# A nanobody on thymidylate synthase: reading an interface mutation by mutation

The surface this binder covers is a mixed one, built from helices, strands and the loops between them, with oily side chains lying among charged and polar ones. It belongs to a protein annotated as thymidylate synthase, from an unclassified Mucilaginibacter, and the chain shown may be only one domain of it. The binder is a nanobody. All structures and outcomes here are computed by a predictive model; none comes from a laboratory measurement. Residues are numbered sequentially along each chain.

Target sequence: MPNSTPQVFNPDTIIQRNESRFLASQLGTETVMMDMDSGDYLGINSVASDMWALLEQPIKVETLIKNMVEMYDVSEEVCRAEVDAFLPKMFAQNMLIVKDAA

Starting nanobody: QVQLVESGGGLVQAGGSLRLSCAASRSTYDFDVMGWYRQAPGKQRELVADITSGGSTNYADSVKGRFTIARDNAKNTAYLQMNSLKPEDTAVYYCNAAFGGRFEFSLWGQGTQVTVSS

In silico complex, binder last:
């Protein structure tokens, strides 16, 4: 069993936003969110808000990255690195559900 | 899950001092920026001060020279020393801590009341 190992997100991993846990509201281009279990508030910037919207339905990490590349006209290498660094932080804050691949 | 725990608010006479603290509980993350915002009755929330993990600070013009922000990265804790307090400093003070590059993500404290009597 892994100890202190962060969640790994493979390209074929299916993820979805944890919709039932958060009450979200837009503030300009950013999103303010309340964790309904803890009552704590979270905020995400415009780029992370776009990712949150793409996570409304289950999506492969690979597909998420392709969508973000097209939205922001950045290299796939940069986008993948940034998404890979961000997903574990979202997971640690209960923002993501990891789905089983059948 | 990381939570921000604020302390140090209260009632103080004009010219007095208070020290706010904000600790990120159970954090395994380094926050790139920690700081405080405040909101007075009938006003919008405004930045008071923030500080990067590297020690770079930013202050609202209204508090420069009176407020000092500091942080202890090992404890994931930020401190706001508020000196020469004025009645217009009366507000709810909210801690904010943020990380991420292009994808920014921040946490907010529940707020602590600071009341400066004349």
């Amino acid at each position: 069993m892994p100890n202190s190992t962060p969640q790994v997100f493979n390209p074929d991993t299916i993820i979805q936003r944890n919709e039932s846990r958060f009450l979200a509201s837009q503030l300009g281009t950013e999103t303010v969110m309340m964790d309904m279990d803890s009552g704590d508030y979270l905020g995400i910037n415009s780029v992370a808000s776009d990712m949150w919207a793409l996570l409304e339905q289950p999506i492969k990490v690979e597909t998420l990255i392709k969508n973000m590349v097209e939205m922001y006209d950045v290299s796939e290498e940069v986008c993948r690195a940034e998404v890979d660094a961000f997903l574990p932080k979202m997971f640690a804050q209960n923002m993501l559900i990891v789905k089983d691949a059948a | 899950q990381v939570q921000l725990v604020e302390s140090g608010g209260g009632l103080v006479q004009a010219g007095g001092s208070l020290r706010l603290s904000c600790a990120a509980s159970r954090s395994t993350y380094d926050f790139d920026v920690m700081g405080w915002y405040r909101q007075a009755p009938g006003k919008q929330r405004e930045l008071v001060a923030d500080i990067t993990s590297g020690g770079s600070t930013n202050y609202a013009d209204s508090v420069k020279g009176r407020f000092t922000i500091a942080r202890d990265n090992a404890k994931n804790t930020a401190y706001l020393q508020m000196n020469s307090l004025k009645p217009e400093d009366t507000a709810v003070y909210y801690c904010n801590a943020a990380f991420g590059g292009r994808f920014e993500f921040s946490l907010w404290g529940q707020g602590t009341q600071v009341t400066v009597s004349s």

On the target, the oily part includes L42 and I44 on strands and V47, A48, M51, V83 and F86 on helices. Around these sit E82, K89 and Q93, also on helices, and N45 in a loop. The nanobody meets them mainly with its third CDR loop, residues 99 to 107. F103 and F105 cover most of the oily residues, R102 forms a salt bridge with E82, and E104 and S106 pair backbone to backbone with N45 and G43. Y29, in the first CDR loop, touches K89 and A92, while framework residues Q1 and Q3 hydrogen-bond to polar target residues. This design is the first current lead.

Mutant 1. The mutations are E104D and L107I. In the current lead, E104 bonds to the target's N45 through its backbone and also rests its side chain there; L107 touches the target's L42 and Q93. The pair underperforms the current lead in silico, so the lead stays. D104 keeps the backbone bonds but loses the side-chain contact, and I107 loses Q93. A likely factor is the shorter reach of aspartate, though the two mutations are not separated.

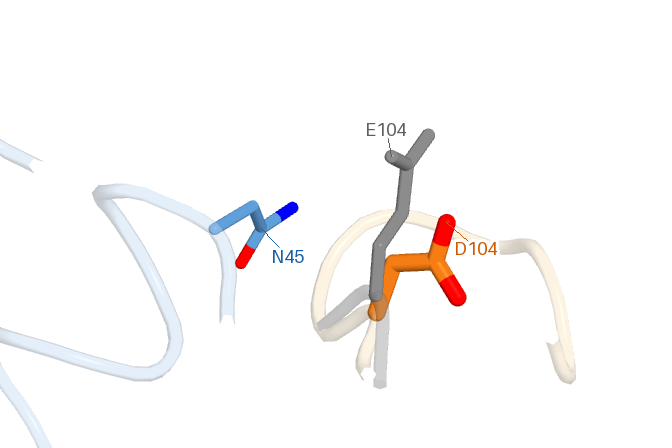
The binder mutation E104D beside the target's N45, with the old side chain in gray, the new one in orange and target residues in blue. Only one of the repeated predictions is pictured each time, with dashes for its possible hydrogen bonds; a bond that most other predictions lack is treated as absent in the text.

Mutant 2. Here F103G joins F105L. F103 lies against the target's V47, A48, M51, M68, E82, V83 and F86, and F105 against L42, I44, F86, Q93 and M95. The calculation strongly disfavors the combination, and the current lead is unchanged. The model no longer settles on a clear placement for the binder, so there are no new contacts to read. Glycine has no side chain to cover the oily residues, which probably matters, but F105L could contribute too.

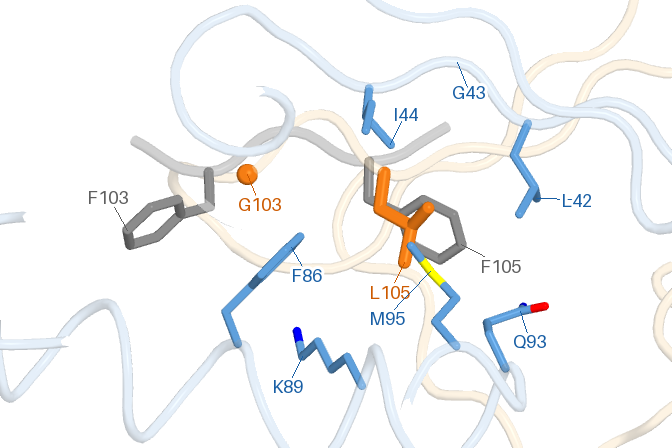
The binder mutations F103G and F105L near the target's L42, I44, F86 and M95.

Mutant 3. The same two positions change again, now as F103Y and F105N, and the old contacts are those just described. The result is predicted to be severely damaging, and the lead is kept. Once more the binding position is uncertain. One plausible reason is polarity: both replacements bring polar groups to a largely oily surface. The calculation does not say which one costs more.

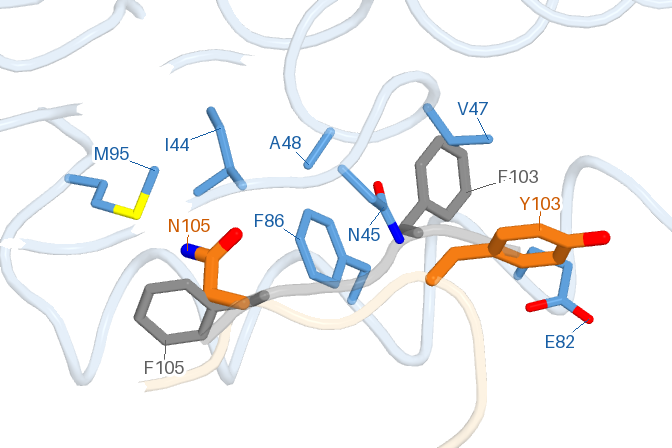
The binder mutations F103Y and F105N near the target's I44, V47, A48 and F86.

Mutant 4. Four mutations arrive together: Y29R, E104K, F105Y and S106W. Y29 touches the target's K89 and A92, and E104 and F105 have the contacts already given. S106 pairs with G43 through its backbone and adds a side-chain hydrogen bond to that residue's backbone. The set is predicted to be tolerated, scarcely distinguishable from the current lead, which remains in place. R29 has no lasting contact, perhaps because its positive charge is repelled by K89. K104 keeps the N45 contacts, Y105 touches F86, K89 and Q93, and W106 spreads over E30, G43, I44 and N45. Q1 loses its bonds to D35 and S38. Gains and losses may offset one another.

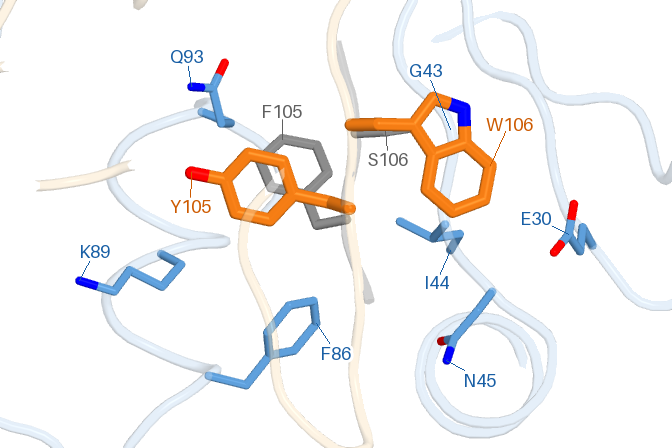
The binder mutations F105Y and S106W near the target's E30, I44, F86 and Q93.

Mutant 5. R102F is combined with F105L. R102 forms the salt bridge with the target's E82, touches V47 and bonds to N45 through its backbone; F105 has its broad oily contacts. Predicted affinity increases by a large margin, and both mutations are carried into a new current lead. F102 keeps the backbone bond to N45 and lies against V47, Y72 and E82, while L105 touches only F86. An aromatic ring may suit V47 and Y72 better than a charged side chain does, even at the cost of the salt bridge. The separate effect of F105L remains unknown.

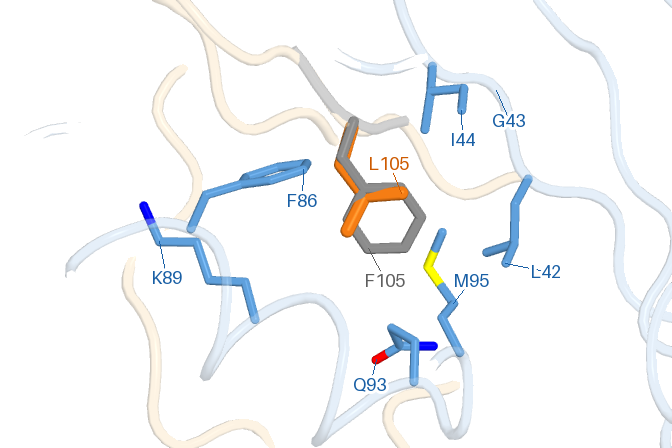
The binder mutation F105L near the target's L42, I44, F86 and M95.

Mutant 6. The mutations are Y29F, F103L, E104G and S106N. In this lead Y29 touches the target's P88 and K89, F103 covers its oily cluster, E104 sits on N45, and S106 pairs with G43 by backbone alone. The mutant outperforms the current lead in silico and replaces it, with all four mutations retained. F29 touches K89 and A92. L103 keeps every old contact except M68, G104 keeps its backbone bonds, and N106 adds a side-chain hydrogen bond to the backbone of G43. That added bond, made possible by a polar side chain, may help, but the gain belongs to the set.

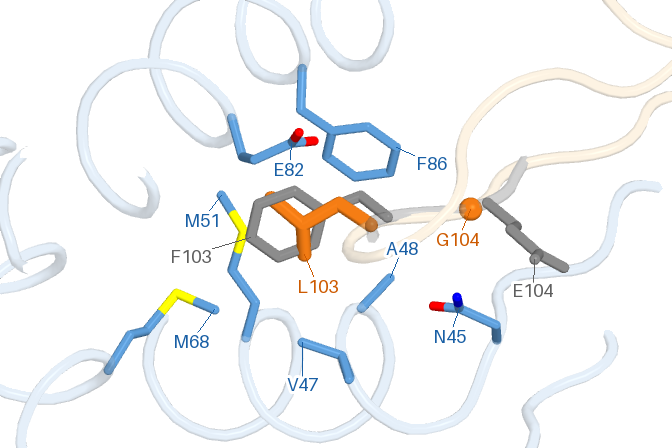
The binder mutations F103L and E104G near the target's N45, V47, M51 and F86.

Mutant 7. F29W, L105T, N106L and L107Y are introduced together. In the lead, F29 touches the target's K89 and A92, L105 touches I44, F86 and M95, N106 holds G43, and L107 meets L42 and Q93. The calculation disfavors the mutant heavily, leaving the lead as it was. No dependable binding position emerges. Threonine is smaller and more polar than leucine, a poor match for I44, F86 and M95, but any of the four mutations could be involved.

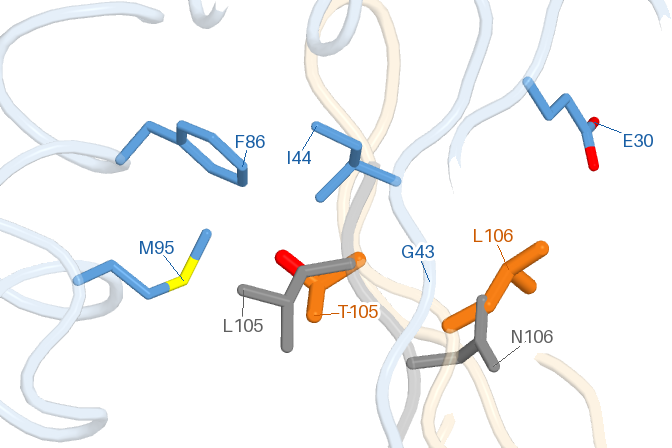
The binder mutations L105T and N106L near the target's G43, I44, F86 and M95.

Mutant 8. This one carries G101L, L103I, G104Q and L107Y. G101 and G104 bond to the target's N45 through their backbones, L103 covers the oily cluster, and L107 touches L42 and Q93. Predicted affinity decreases greatly, and the lead holds. Yet I103 keeps all of L103's contacts, Q104 adds side-chain contact with N45, and Y107 gains a hydrogen bond to Q93. The losses are G101's backbone bond, Q1's bonds to R21 and D35, and V2's backbone bond to Q93. These changes do not readily explain so large a drop.

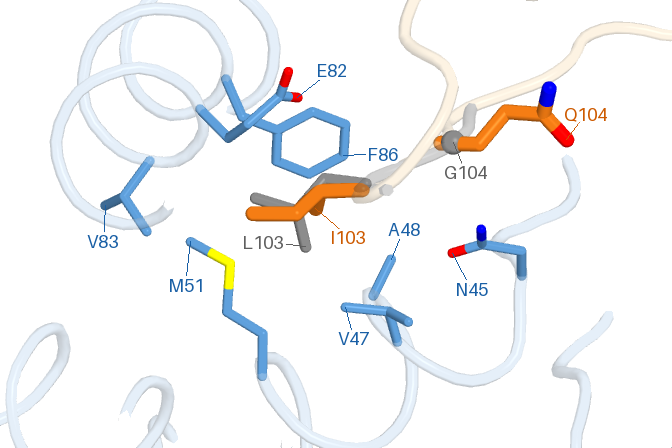
The binder mutations L103I and G104Q near the target's N45, V47, M51 and F86.

Mutant 9. T28N is paired with L105I. T28 has no lasting contact with the target, while L105 touches I44, F86 and M95. The mutant underperforms, and the current lead continues. N28 still touches nothing; I105 gains L42 but gives up M95, and Q1 loses its bond to D35. Leucine and isoleucine are equally oily, so the difference may lie in shape, though the contacts give only a weak explanation.

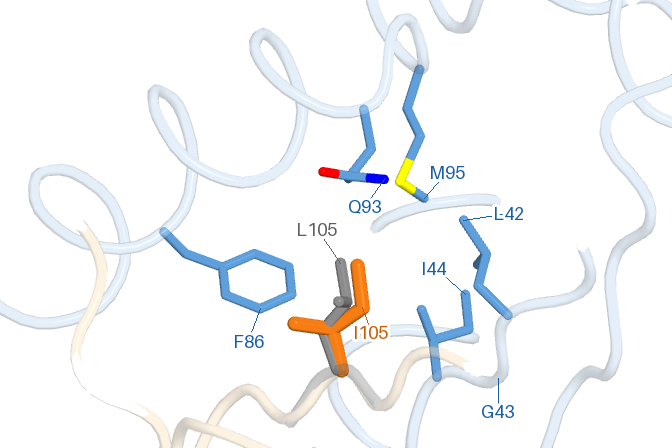
The binder mutation L105I near the target's L42, I44, F86 and M95.

Mutant 10. F102H comes with G104D. F102 touches the target's V47, Y72 and E82 and bonds to N45 through its backbone, as does G104. The calculation finds almost no difference, so the lead is not replaced. H102 gives up V47 and Y72 but hydrogen-bonds to E82, and D104 adds side-chain contact with N45. G101 loses its backbone bond there. A polar bond may be compensating for lost oily contact.

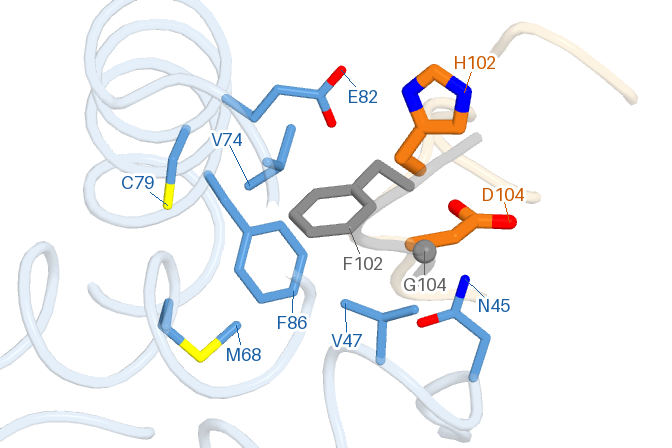
The binder mutations F102H and G104D near the target's N45, V47, E82 and F86.

Mutant 11. The mutations are F99W and G104N. F99 touches the target's K89, and G104 meets N45 through its backbone only. Together they are predicted to be advantageous, and both enter the new current lead. W99 reaches Q93 as well as K89, and N104 keeps the backbone bonds while its side chain touches N45. Q1 loses its bond to D35. The larger surface of tryptophan is a reasonable partial explanation, but N104 may share the credit.

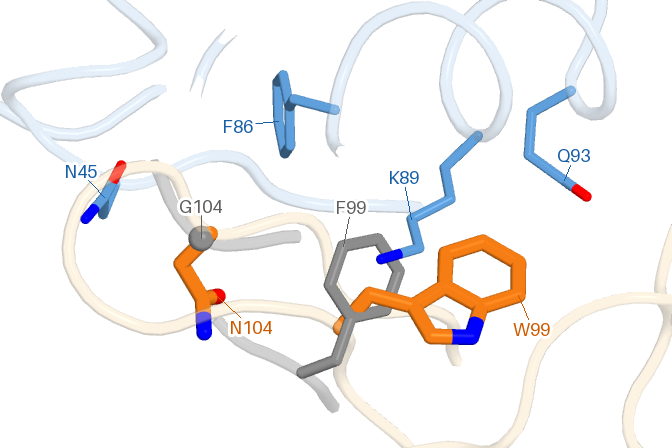
The binder mutations F99W and G104N near the target's N45, K89 and Q93.

Mutant 12. W99M is joined by N106S. W99 touches the target's K89 and Q93; N106 pairs with G43 by backbone, hydrogen-bonds to it through its side chain and rests against it. This combination is predicted to be highly damaging, and the lead survives. M99 keeps only K89, and S106 only the backbone pairing. Q1 loses its bonds to R21, S38 and N94, although Q3 gains bonds to D40 and Q93. Both new side chains are smaller, which may account for part of the lost contact.

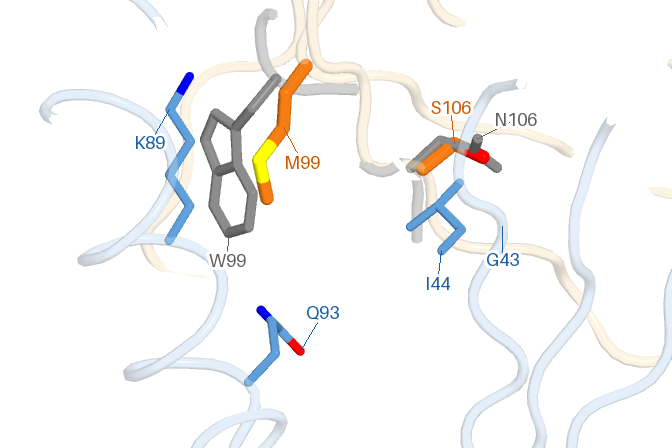
The binder mutations W99M and N106S near the target's G43, K89 and Q93.

Mutant 13. L103K appears with N106Y. L103 covers the target's V47, A48, M51, E82, V83 and F86, and N106 holds G43 as before. The mutant falls far below the current lead in silico, and neither mutation is kept. The model finds no reliable placement. A positive charge among mostly oily residues is a likely problem, even with E82 nearby, but N106Y is not ruled out as a cause.

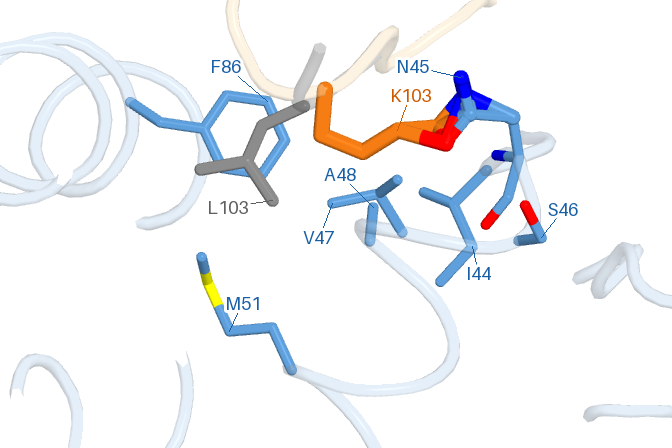
The binder mutation L103K near the target's I44, V47, M51 and F86.

Mutant 14. G101N, F102I, L103R and N106Q change together. G101 bonds to the target's N45 through its backbone, F102 also touches V47, Y72 and E82, L103 covers the oily cluster, and N106 holds G43. The calculation comes down sharply against the set, so the lead stands. N101 has no lasting contact, I102 keeps only its backbone bond, R103 makes only slight contact with N45, and Q106 loses its side-chain hydrogen bond. The charge on R103 probably suits the oily cluster poorly, though four changes are entangled here.

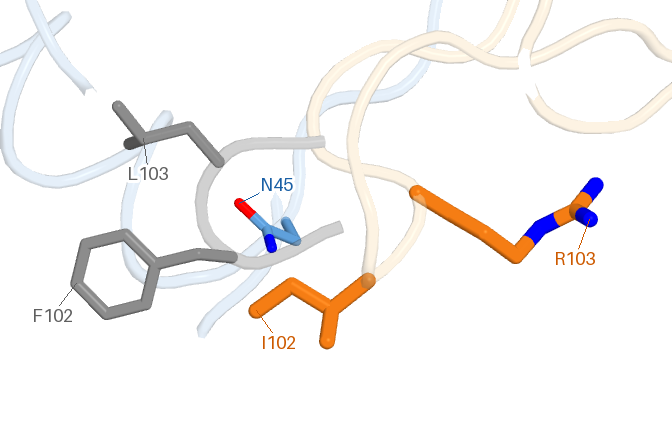
The binder mutations F102I and L103R near the target's N45, with the old binder laid onto the new pose.

Mutant 15. G101F is combined with L107F. G101 makes its backbone bond to the target's N45, and L107 touches L42 and Q93. Predicted affinity decreases, and the current lead is retained. Both new residues keep those contacts; the losses are elsewhere, in Q1's bonds to S38 and N94 and Q3's bond to D40. The added bulk of two phenylalanines may disturb the fit, but the contacts do not show which one matters.

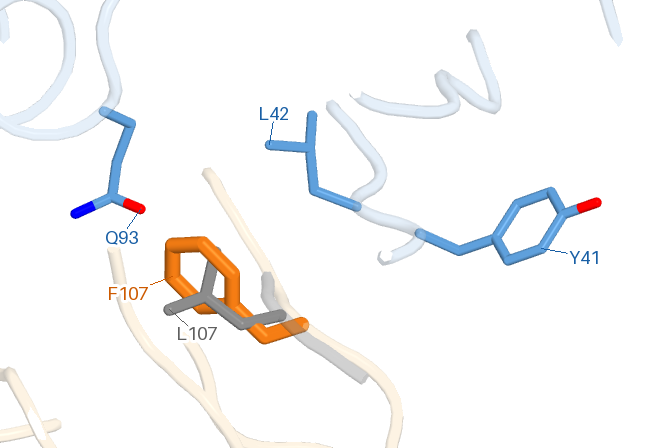
The binder mutation L107F near the target's Y41, L42 and Q93.

Mutant 16. L107F returns, this time with L105V. In the present lead, L105 touches the target's L42, I44, F86, K89 and M95. The pair is strongly disfavored by the calculation, and the lead does not change. V105 loses K89 and M95, F107 keeps L42 and Q93, W108 loses its contacts with Y41, and Q3 loses D40. Valine's shorter side chain plausibly explains the narrower contact at 105, but not necessarily the whole decline.

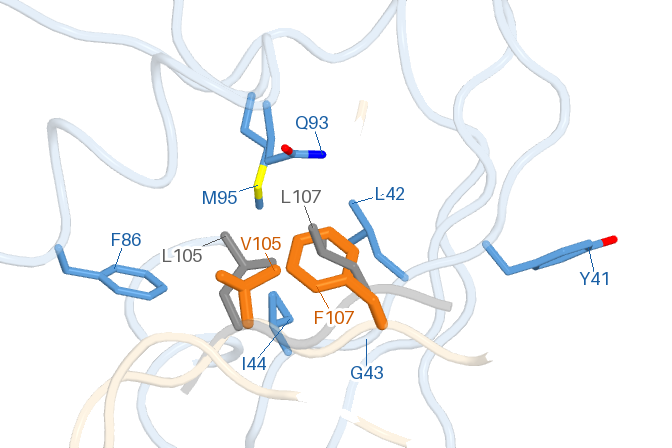
The binder mutations L105V and L107F near the target's Y41, L42, F86 and M95.

Mutant 17. The mutations are F29D and L105K. F29 touches the target's P88 and K89, and L105 has the wide oily contacts just listed. The mutant is predicted to be profoundly damaging, and the lead remains. Its binding position cannot be assigned with confidence. Lysine's charge is a poor match for L42, I44, F86 and M95, a probable but unisolated cause.

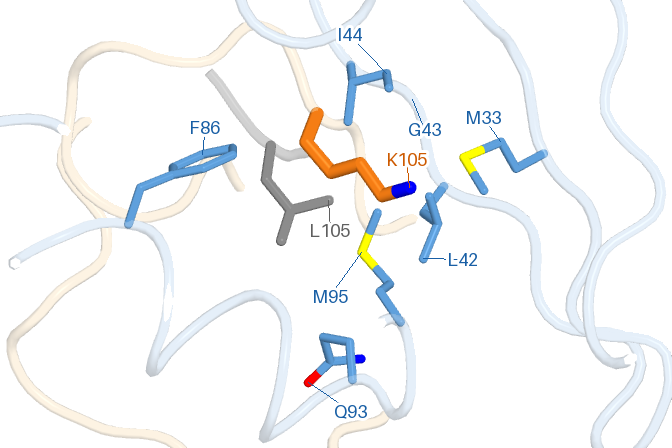
The binder mutation L105K near the target's L42, I44, F86 and M95, with the variant laid onto the earlier design's pose.

Mutant 18. F29K is paired with L107M. F29 touches the target's P88 and K89; L107 touches L42 and Q93. The mutant underperforms the current lead, which is kept. K29 has only marginal contact with K89, and M107 loses L42. Q1 also loses S38, and W108 loses L42. Repulsion between two positive charges, K29 and the target's K89, may contribute.

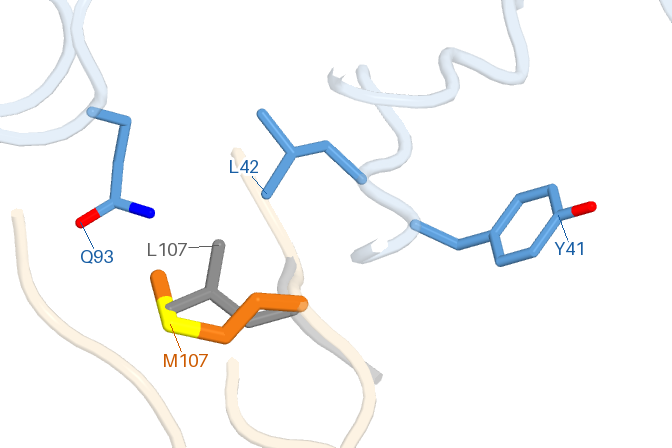
The binder mutation L107M near the target's Y41, L42 and Q93.

The best design overall is therefore Mutant 11, which the calculation places far above the starting nanobody. It differs from the start by Y29F, F99W, R102F, F103L, E104N, F105L and S106N.

Final nanobody: QVQLVESGGGLVQAGGSLRLSCAASRSTFDFDVMGWYRQAPGKQRELVADITSGGSTNYADSVKGRFTIARDNAKNTAYLQMNSLKPEDTAVYYCNAAWGGFLNLNLWGQGTQVTVSS

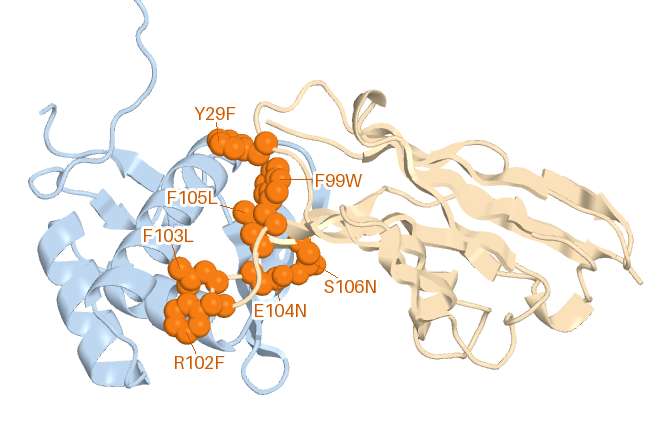
The whole final complex, with the target in pale blue, the binder in pale orange, and the side chains that differ from the start shown as orange spheres.

What does this target want from a binder? The predictions favor an oily side chain at 103, facing the target's V47, A48, M51, V83 and F86. Leucine serves in the final design and phenylalanine in the first; glycine, tyrosine, lysine and arginine appear only in heavily disfavored mutants, always with partners. Position 105 also favors leucine, against L42, I44, F86 and M95. Asparagine, threonine and lysine there accompany steep declines, and even isoleucine and valine appear in weaker mutants, although tyrosine is tolerated in one combination.

At 102, phenylalanine fits beside V47 and Y72, and histidine is tolerated alongside G104D. Tryptophan at 99 and phenylalanine at 29 offer aromatic surface near K89. A positive charge at 29 loses steady contact there, although the arginine mutant as a whole is tolerated. Asparagine at 106 can add a side-chain bond to G43. Position 104 is more permissive, since its backbone bonds to N45 persist through most changes.

Two positions favor being left alone: every mutant that alters G101 or L107 ranks below its lead, though never with that mutation isolated. Q1 and Q3 supply polar bonds to residues such as R21 and D40, and were never mutated, so their importance is untested. Overall, the predictions favor oily side chains on the oily cluster and backbone pairing with G43 and N45, and they advise against placing charge at 103 or 105.